Residue changes at the interface of a minibinder for an invasion associated locus B family protein

The site considered here poses a mixed chemical problem. Greasy side chains lie close to acidic and basic ones, and glycine-rich loops leave stretches of backbone open to hydrogen bonding. A binder must therefore cover the hydrophobic patches, place opposite charges against the charged residues, and meet the exposed backbone, all from one small surface. The target is an invasion associated locus B family protein from Alphaproteobacteria, and the binder is a minibinder of 79 residues. No experimental measurements enter this account: the structures and the effects on binding are all computational predictions.

Target sequence: MMRSVFVAAGVAAAALTLSQPASGQDQPPDKWVMYCSSDGGRDCGAQATIDGNSLLGQFLVMRYSAAYKKISVVGDGQGVRASIQVDSNPFISTSICGQGICQFDEGKSAELLQQLRTGSQIQVQLELQGTMAGPFTQSLRGFDRELQRAIQAQRGG

Starting binder sequence: MEKVEVLRDASFNVKLEDGETVELFVRIDKEDGKAKVRILKMKGMKIISTYVFDVEDDFPNLSLEELLEKILELMEEAQ

A model of the two together, with the target as the first chain:
């Protein structure tokens, strides 16, 4: 009976940590979705899981970070080179790959972003050690919308 | 040649028990008639780990909340 007198009024928001289900999202039909990450500072952007190499069980995530102004291709494998083509423009490639991620430098990312915002579709390709994943086709429908959502989230928070 | 039928793609921002915040990229597919879940765990610009589990055929139909709970259980058991 000792210590049984609890101040119930002090139990505020005890269930709120359990009610954060908004941390997860399905990929929408348009594929492109805003993300925000807080690891090492706020990083919001647009991303899509590309319907990738169904024969090998691989999938790719293509991501543009508004915070770092860089495009990345994240793969379920050790990529050595990633390439992106927007519509009929030339492929733009990067060999800056490590730890499952290929990154396009800021100049290449800016060129790609300019094409992505007005484009209709992309092809994404990832060279792996000993094989090739892609190219995979992905519609750009929704990319600019989700990018604008991400820019607002990056600024306002 | 075997084919993989993609059934669901999802992502999560997760605070793990050690306080670490990570991103999980999740694909549920069927390979040779067997349902699988594939998970990429990412922090910053690094893939920390990857997982593949065999799962029940109703796994693609879980709510996001149920899916995350099951994924975390699977990842915990694998460690």
């Amino acid at each position: 009976m000792m210590r049984s007198v609890f101040v119930a009024a002090g139990v505020a928001a005890a269930a709120l940590t359990l009610s954060q289900p908004a941390s997860g999202q399905d990929q929408p039909p348009d594929k492109w979705v805003m993300y925000c990450s807080s690891d090492g500072g706020r990083d919001c952007g647009a991303q899509a899981t590309i319907d990738g190499n169904s024969l090998l069980g691989q999938f790719l995530v293509m991501r543009y970070s508004a915070a770092y102004k860089k495009i990345s291709v994240v793969g379920d494998g050790q990529g050595v080179r990633a390439s992106i083509q927007v519509d009929s423009n030339p492929f733009i490639s990067t060999s800056i790959c490590g730890q499952g991620i290929c990154q396009f430098d800021e100049g290449k990312s800016a060129e790609l972003l300019q094409q992505l915002r007005t484009g209709s579709q992309i092809q994404v390709q990832l060279e792996l050690q000993g094989t090739m994943a892609g190219p995979f086709t992905q519609s750009l429908r929704g990319f600019d919308r989700e990018l604008q959502r991400a820019i607002q989230a990056q600024r306002g928070g | 040649m075997e084919k993989v039928e993609v059934l669901r793609d999802a992502s999560f921002n997760v605070k793990l028990e050690d306080g670490e915040t990570v991103e999980l990229f999740v694909r549920i597919d069927k390979e040779d008639g067997k349902a699988k879940v594939r998970i990429l765990k990412m922090k910053g610009m690094k893939i920390i780990s990857t997982y593949v589990f065999d799962v029940e055929d109703d796994f693609p139909n879980l709510s996001l909340e149920e899916l995350l709970e099951k994924i975390l259980e699977l990842m915990e058991e694998a460690q």

In the starting model, the binder's first strand runs beside target residues S23 to Q27, with backbone hydrogen bonds from D9, S11 and N13. Binder F25 and L40 cover target F59, while M42 and I47 reach target V74. Binder E23 and R27 form salt bridges with target R63 and D51 respectively. R38 hydrogen-bonds to the backbone of target G57. Each trial below mutates the best design so far, called the parent, and a variant replaces the parent only when it is predicted to be better.

Trial 1 combines V6→P, M45→F and I47→V. The triple mutant is likely an improvement and becomes the parent. Binder V6, on the first strand, has no steady target contact, and P6 only grazes target D51. In the loop before strand 4, M45 lies against target I101 and Q103; F45 keeps both and adds Y68. On strand 4, V47 retains the backbone pairing with target Q99 and the contact with G100, but gives up V74 and G75. The larger aromatic ring at position 45 may account for the added contact with Y68, though the three mutations cannot be credited separately.

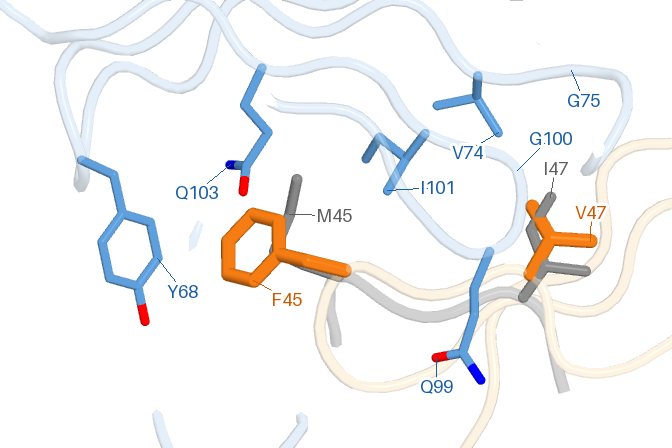
Close-up of I47→V and M45→F near target Y68, V74, Q99 and I101, with the old side chains in gray, the new ones in orange and the target's residues in blue. Dashes in these pictures mark polar contacts in a single prediction; the text follows the consensus of the predictions, so the two can differ.

Trial 2 tests E2→L. In the presence of this mutation, predicted binding to the target appears greatly diminished, and the parent stays. Binder E2, in the N-terminal loop, only brushes target S54, whereas L2 settles against target L56. That local exchange looks favorable, but the modelled pose shifts, and binder R38 loses its contact with target F59. The contacts alone do not explain so large a loss.

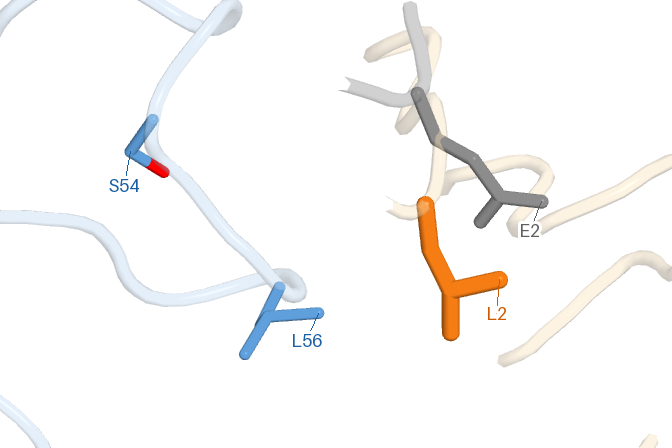
Close-up of E2→L with target S54 and L56.

Trial 3 tests D9→K. The interface with the target after this mutation is predicted to be far less stable, and the parent is kept. Binder D9, on the first strand, pairs through its backbone with target Q27, forms a further hydrogen bond to Q27 and touches T49. With K9, the model finds no pose it can trust, so no new contacts can be read. Target K31 is close to this part of the site, and repulsion between two lysines is one possible reason.

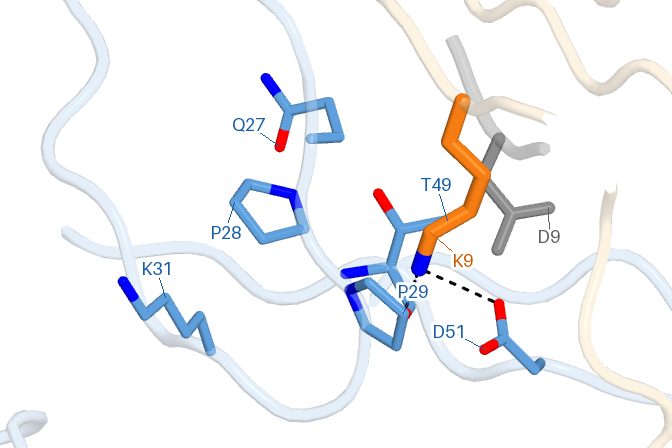
Close-up of D9→K with target Q27, K31, T49 and D51.

Trial 4 combines D9→E, S11→F and R38→K. The set is expected to weaken binding, and the parent remains. E9 keeps the backbone pairing with target Q27 and gains a salt bridge with K31, but its negative charge still sits near target D51. F11 loses the hydrogen bond that S11 makes to target Q47 and lies instead against Q25, Y35 and Q47. K38 trades contacts with target Q58 and F59 for G57 and a hydrogen bond to the backbone of S54. Putting a phenylalanine among largely polar neighbors may be costly, but the trial does not separate the three changes.

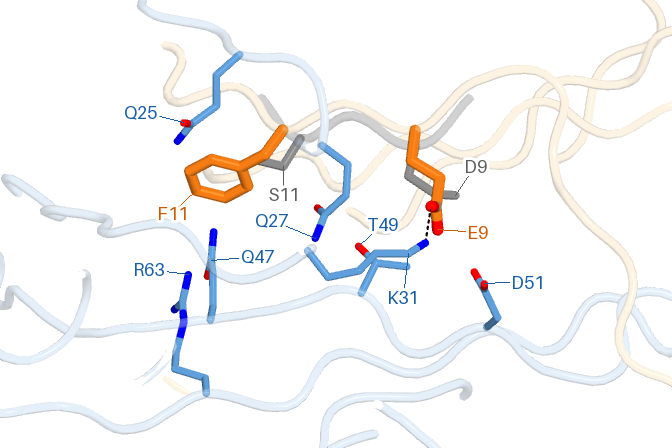
Close-up of D9→E and S11→F with target Q25, K31, Q47 and D51.

Trial 5 combines E23→M and F45→W. For this variant, the interface with the target is predicted to bind far worse, and the parent is unchanged. Binder E23, on strand 2, forms a salt bridge with target R63; M23 touches Y35 instead. W45 keeps target Y68 and gains S65, but loses I101 and Q103. A neutral methionine cannot balance the charge of R63, which may contribute, although the tryptophan's share is unknown.

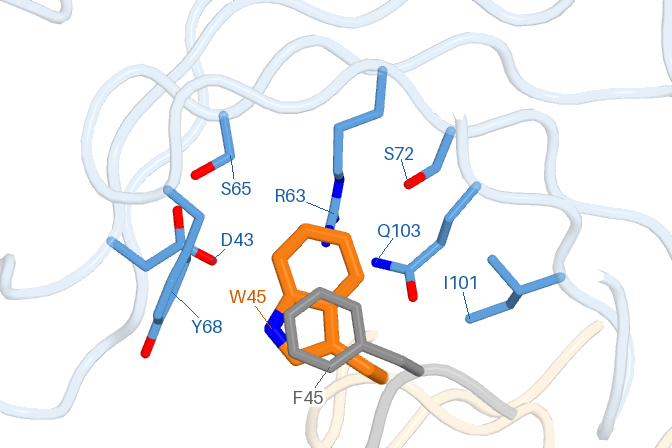
Close-up of F45→W with target S65, Y68, I101 and Q103.

Trial 6 tests R8→P. The mutation is likely a severe setback, and the parent stays in place. Binder R8, on the first strand, forms a salt bridge with target D26. The model offers no reliable placement for the P8 variant. Proline removes the positive charge and also lacks the backbone N–H that strands commonly use, so either effect may be responsible.

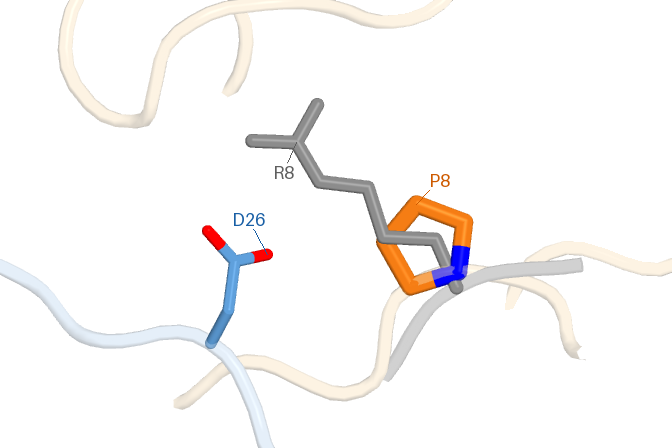
Close-up of R8→P, laid onto the earlier design's pose, with target D26.

Trial 7 tests L64→A. In the presence of this mutation, predicted binding appears greatly diminished, and the parent is retained. Binder L64 projects from the helix onto target Q25 and D26. For A64, the predicted complex is too uncertain to interpret. Alanine offers less surface, but the loss of this one small contact does not readily explain so large a drop.

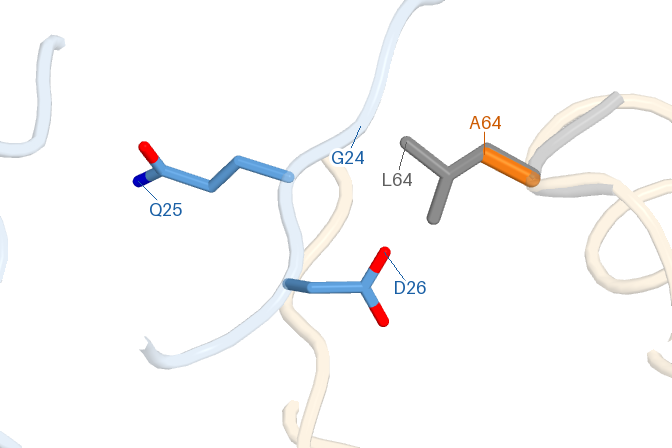
Close-up of L64→A, laid onto the earlier design's pose, with target G24, Q25 and D26.

Trial 8 tests M42→K. The interface with the target after this mutation is plausibly more stable in the model, and the variant becomes the parent. Binder M42, on strand 3, rests on target V74. K42 keeps that contact and adds I101, even though its positive charge lies close to target R63. The flexible carbon chain of lysine may cover these hydrophobic residues much as methionine does, but the contacts do not make clear why the variant is better.

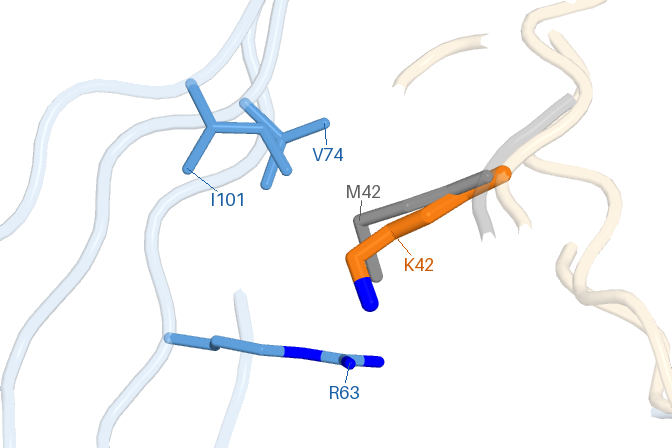
Close-up of M42→K with target R63, V74 and I101.

Trial 9 tests A35→P. The mutation is expected to weaken binding severely, and the parent is kept. Binder A35, on strand 3, has no steady contact with the target, and P35 yields no dependable pose. With no direct contact to lose, the likelier cause is within the binder, where proline may disturb the strand.

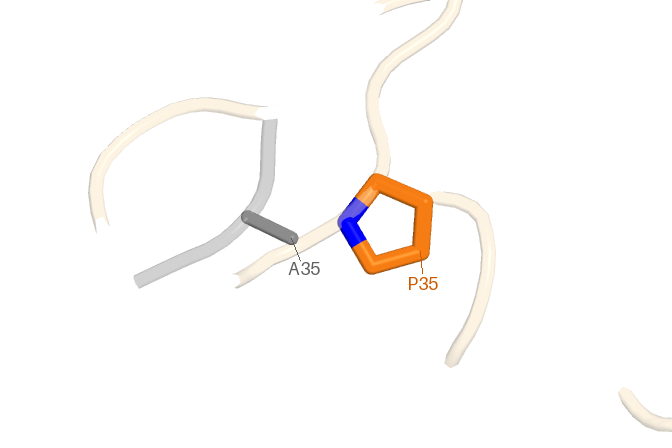
Close-up of A35→P, with no target residue close enough to be drawn.

Trial 10 combines A10→N, R27→D and G44→T. For this variant, the interface with the target is predicted to bind far worse, and the parent stays. Binder R27, on strand 2, forms a salt bridge with target D51 and lies against F59. Binder A10 only skims target Q25, D26 and Q27, and G44 only skims D39. The variant has no trustworthy pose. Aspartate at position 27 would place like charges together at D51, a plausible cause, though the other two mutations are not ruled out.

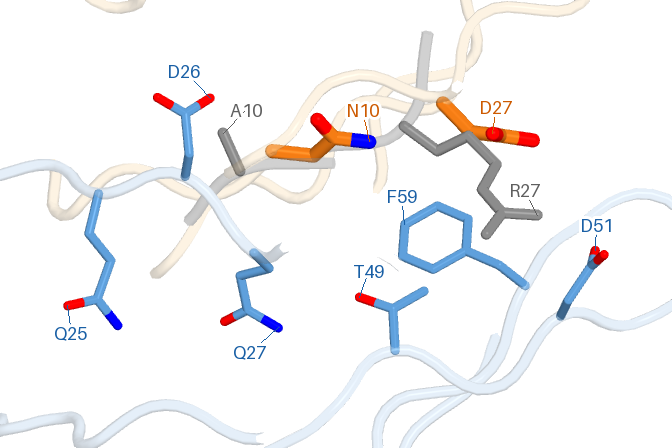
Close-up of R27→D and A10→N, laid onto the earlier design's pose, with target Q25, D26, Q27, D51 and F59.

Trial 11 tests L40→W. The mutation is likely a severe setback, and the parent remains. Binder L40, on strand 3, fits against target F59, G75 and D76. The model does not settle on a pose for W40. Tryptophan is much bulkier than leucine and may simply be too large for this spot.

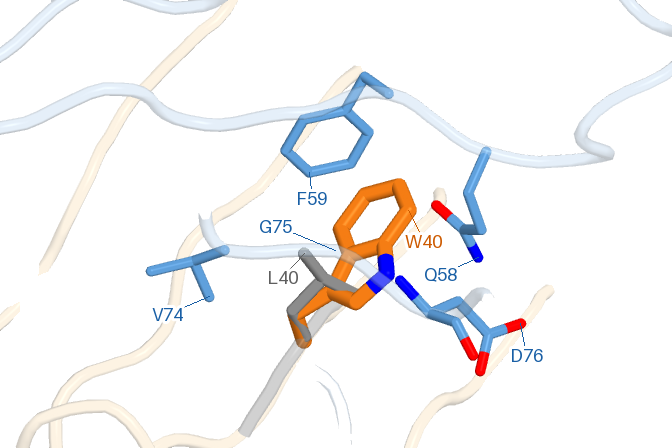
Close-up of L40→W, laid onto the earlier design's pose, with target F59, V74, G75 and D76.

Trial 12 combines E23→Q and R38→V. In the presence of the pair, predicted binding appears greatly diminished, and the parent is unchanged. Binder E23 holds target R63 in a salt bridge, while R38 hydrogen-bonds to the backbone of target G57 and covers Q58 and F59. Neither replacement can be placed with confidence. Glutamine lacks the charge for the first interaction and valine lacks a polar group for the second, but their separate costs remain unknown.

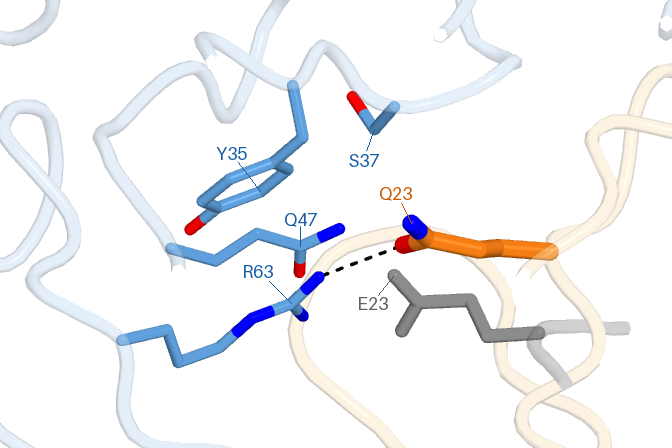
Close-up of E23→Q with target Y35, S37, Q47 and R63.

Trial 13 tests D9→L. The interface with the target after this mutation is predicted to be less stable, and the parent stays. L9 keeps the backbone pairing with target Q27 and the contact with T49, and it adds P29. Binder K3 also gains a salt bridge with target D51. Against this, binder R38 loses its hydrogen bond to the backbone of G57 and its contact with F59. These losses may outweigh the extra hydrophobic contact made by leucine.

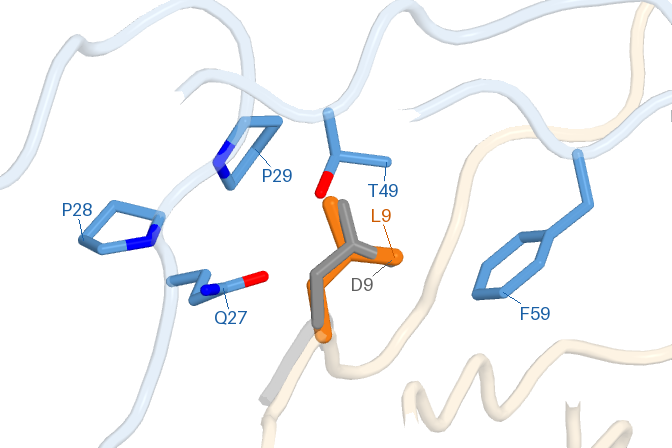
Close-up of D9→L with target Q27, P29, T49 and F59.

Trial 14 combines D29→A and L64→E. The pair is expected to improve binding, and the variant becomes the parent. Binder position 29, on strand 2, has no steady target contact before or after. On the helix, L64 rests on target Q25, whereas E64 just reaches R3. The pose shifts: binder R8 loses its salt bridge with D26, and D9 loses its pairing with Q27, while F25 gains V74 and F45 regains I101. The opposite charges of E64 and R3 may help slightly, but credit cannot be divided between the two mutations.

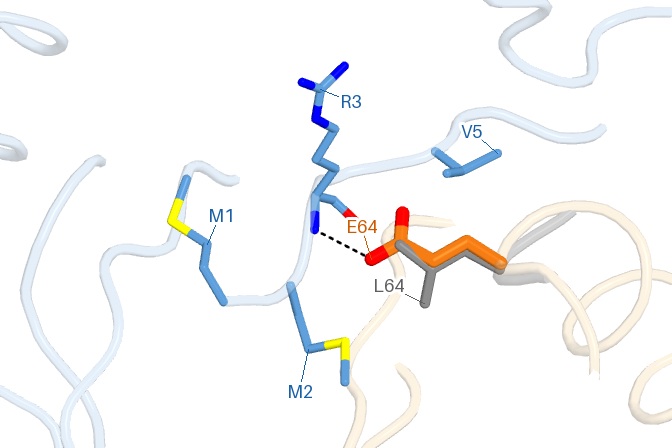
Close-up of L64→E, with the old binder laid onto the new pose, and target M1, M2, R3 and V5.

Trial 15 tests R8→I. For this variant, the interface with the target is predicted to bind no differently, and the parent is retained. In this parent R8 has no steady target contact, so no salt bridge is given up. I8 meets target L18 as the pose shifts, and binder L7 and D9 form backbone hydrogen bonds with S19 and T17. Two hydrophobic side chains meeting is reasonable chemistry, yet these added contacts bring no predicted gain.

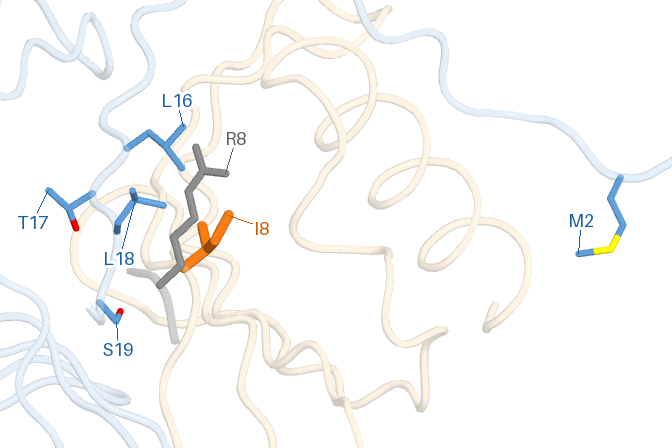
Close-up of R8→I with target M2, T17, L18 and S19.

Trial 16 tests E64→L, restoring the earlier leucine while A29 stays. The mutation is likely a setback, and the parent remains. L64 returns to target Q25, and the pose shifts so that binder R8 again bridges D26 and D9 again pairs with Q27. Binder F45, however, loses I101. Losing that hydrophobic contact may matter more than regaining the others. With A29 held fixed, the comparison isolates position 64 and favors glutamate over leucine there.

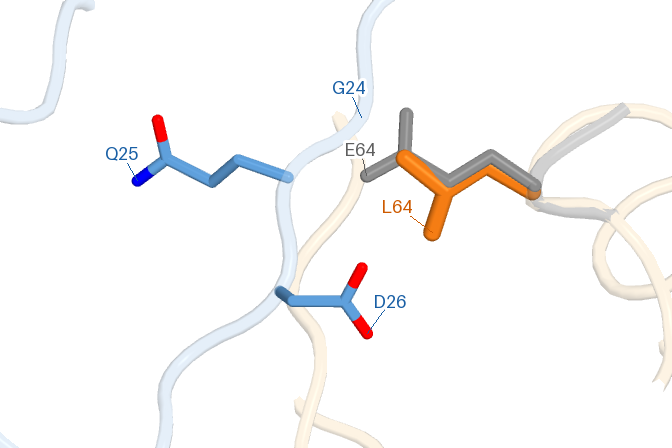
Close-up of E64→L, with the old binder laid onto the new pose, and target G24, Q25 and D26.

Trial 17 tests E2→L again, now in a parent that carries K42, A29 and E64. In the presence of this mutation, predicted binding to the target appears enhanced, and the variant becomes the parent. E2 again only brushes target S54. L2 now forms a backbone-to-backbone hydrogen bond with S54 and lies against both L55 and L56. The pose shifts, bringing binder M1 onto target N53 and V4 onto G52 and N53. Leucine suits the two target leucines, and here, unlike in trial 2, neighboring residues gain contacts as well.

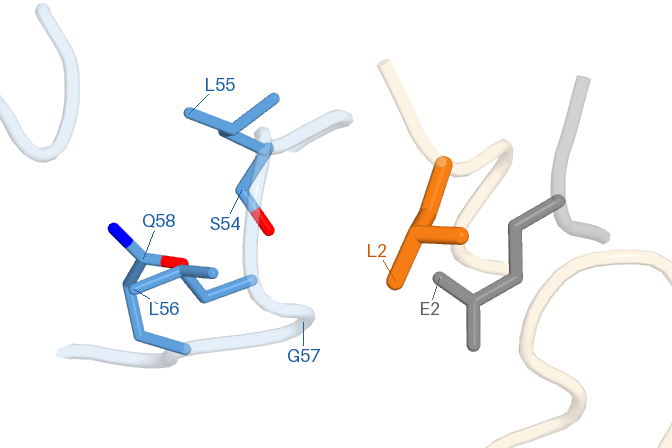
Close-up of E2→L with target S54, L55, L56 and G57.

Trial 18 combines D9→F and R27→Q. The interface with the target after these mutations is predicted to be far less stable, and the parent stays. In this parent D9 forms a salt bridge with target K31 and a hydrogen bond to T49; F9 instead covers Q47, T49 and V61. Q27 keeps a hydrogen bond to target D51 and the contact with F59, but loses the salt bridge and the hydrogen bond to the backbone of G57. The pose shifts, and L2 loses its pairing with S54. Both mutations remove a charge that faces an opposite one, a likely shared reason that leaves their individual costs unresolved.

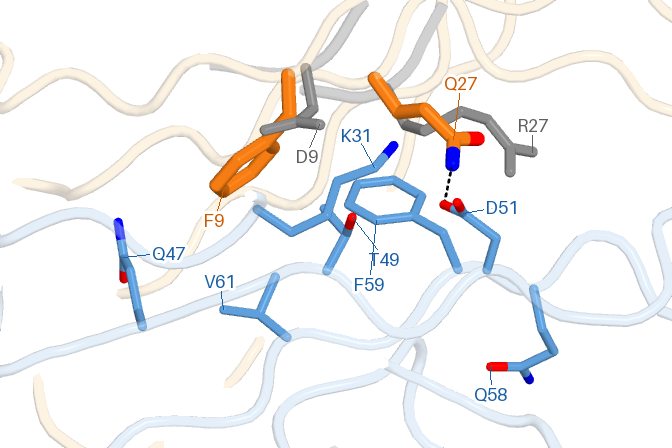
Close-up of D9→F and R27→Q with target K31, T49, D51, F59 and V61.

The best design overall is the variant from trial 17. It differs from the starting binder by E2→L, V6→P, D29→A, M42→K, M45→F, I47→V and L64→E. It is predicted to bind far better than the start, and its modelled interface is confident.

Final binder sequence: MLKVEPLRDASFNVKLEDGETVELFVRIAKEDGKAKVRILKKKGFKVISTYVFDVEDDFPNLSEEELLEKILELMEEAQ

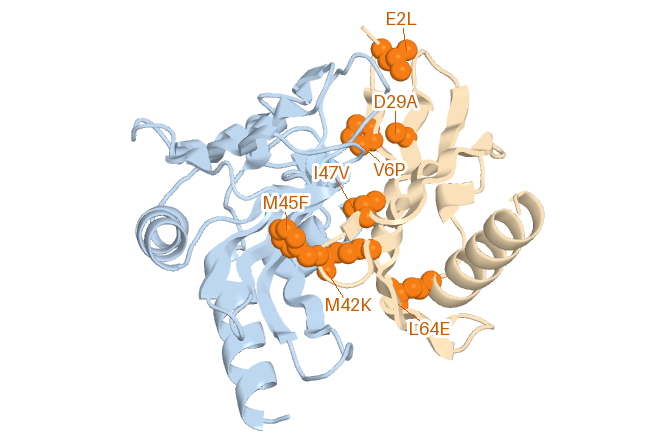
The whole final complex, with the target in pale blue, the binder in pale orange and the side chains that differ from the start shown as orange spheres.

Taken together, the predictions favor a binder that matches this target's charges while covering its hydrophobic patches with side chains of suitable size. Position 9 favors aspartate, which in the final model meets target K31 and T49. Lysine and leucine are each worse alone, and glutamate and phenylalanine fall within losing combinations. Position 23 appears to need an acid opposite target R63, and position 27 an arginine opposite D51. Position 38 seems to favor arginine, which reaches the backbone of L56 and G57 and covers F59. The evidence at these last three positions comes only from combined mutations, so it is weaker.

Among the hydrophobic positions, leucine at 40 suits target F59, G75 and D76, and tryptophan is strongly disfavored. Phenylalanine at 45 reaches I101 and Q103, although its gain and the loss with tryptophan both come from combinations. F25 covers F59, V61 and V74 but is never varied. Leucine at 2 suits L55 and L56 only in the later parent, so its value depends on the rest of the design. Lysine is favored over methionine at 42, despite the nearby R63.

Contacts with target Q25 to Q27 appear dispensable: the design improves while losing several of them, and regaining them through L64 is predicted to be worse. Glutamate is favored at 64, even though its own contact is slight. The predictions also warn against proline at positions 8 and 35, while P6 is tolerated within a favorable combination. Above all, they advise against removing or reversing a charge that already faces its opposite on the target, and against judging a mutation by its new contacts alone.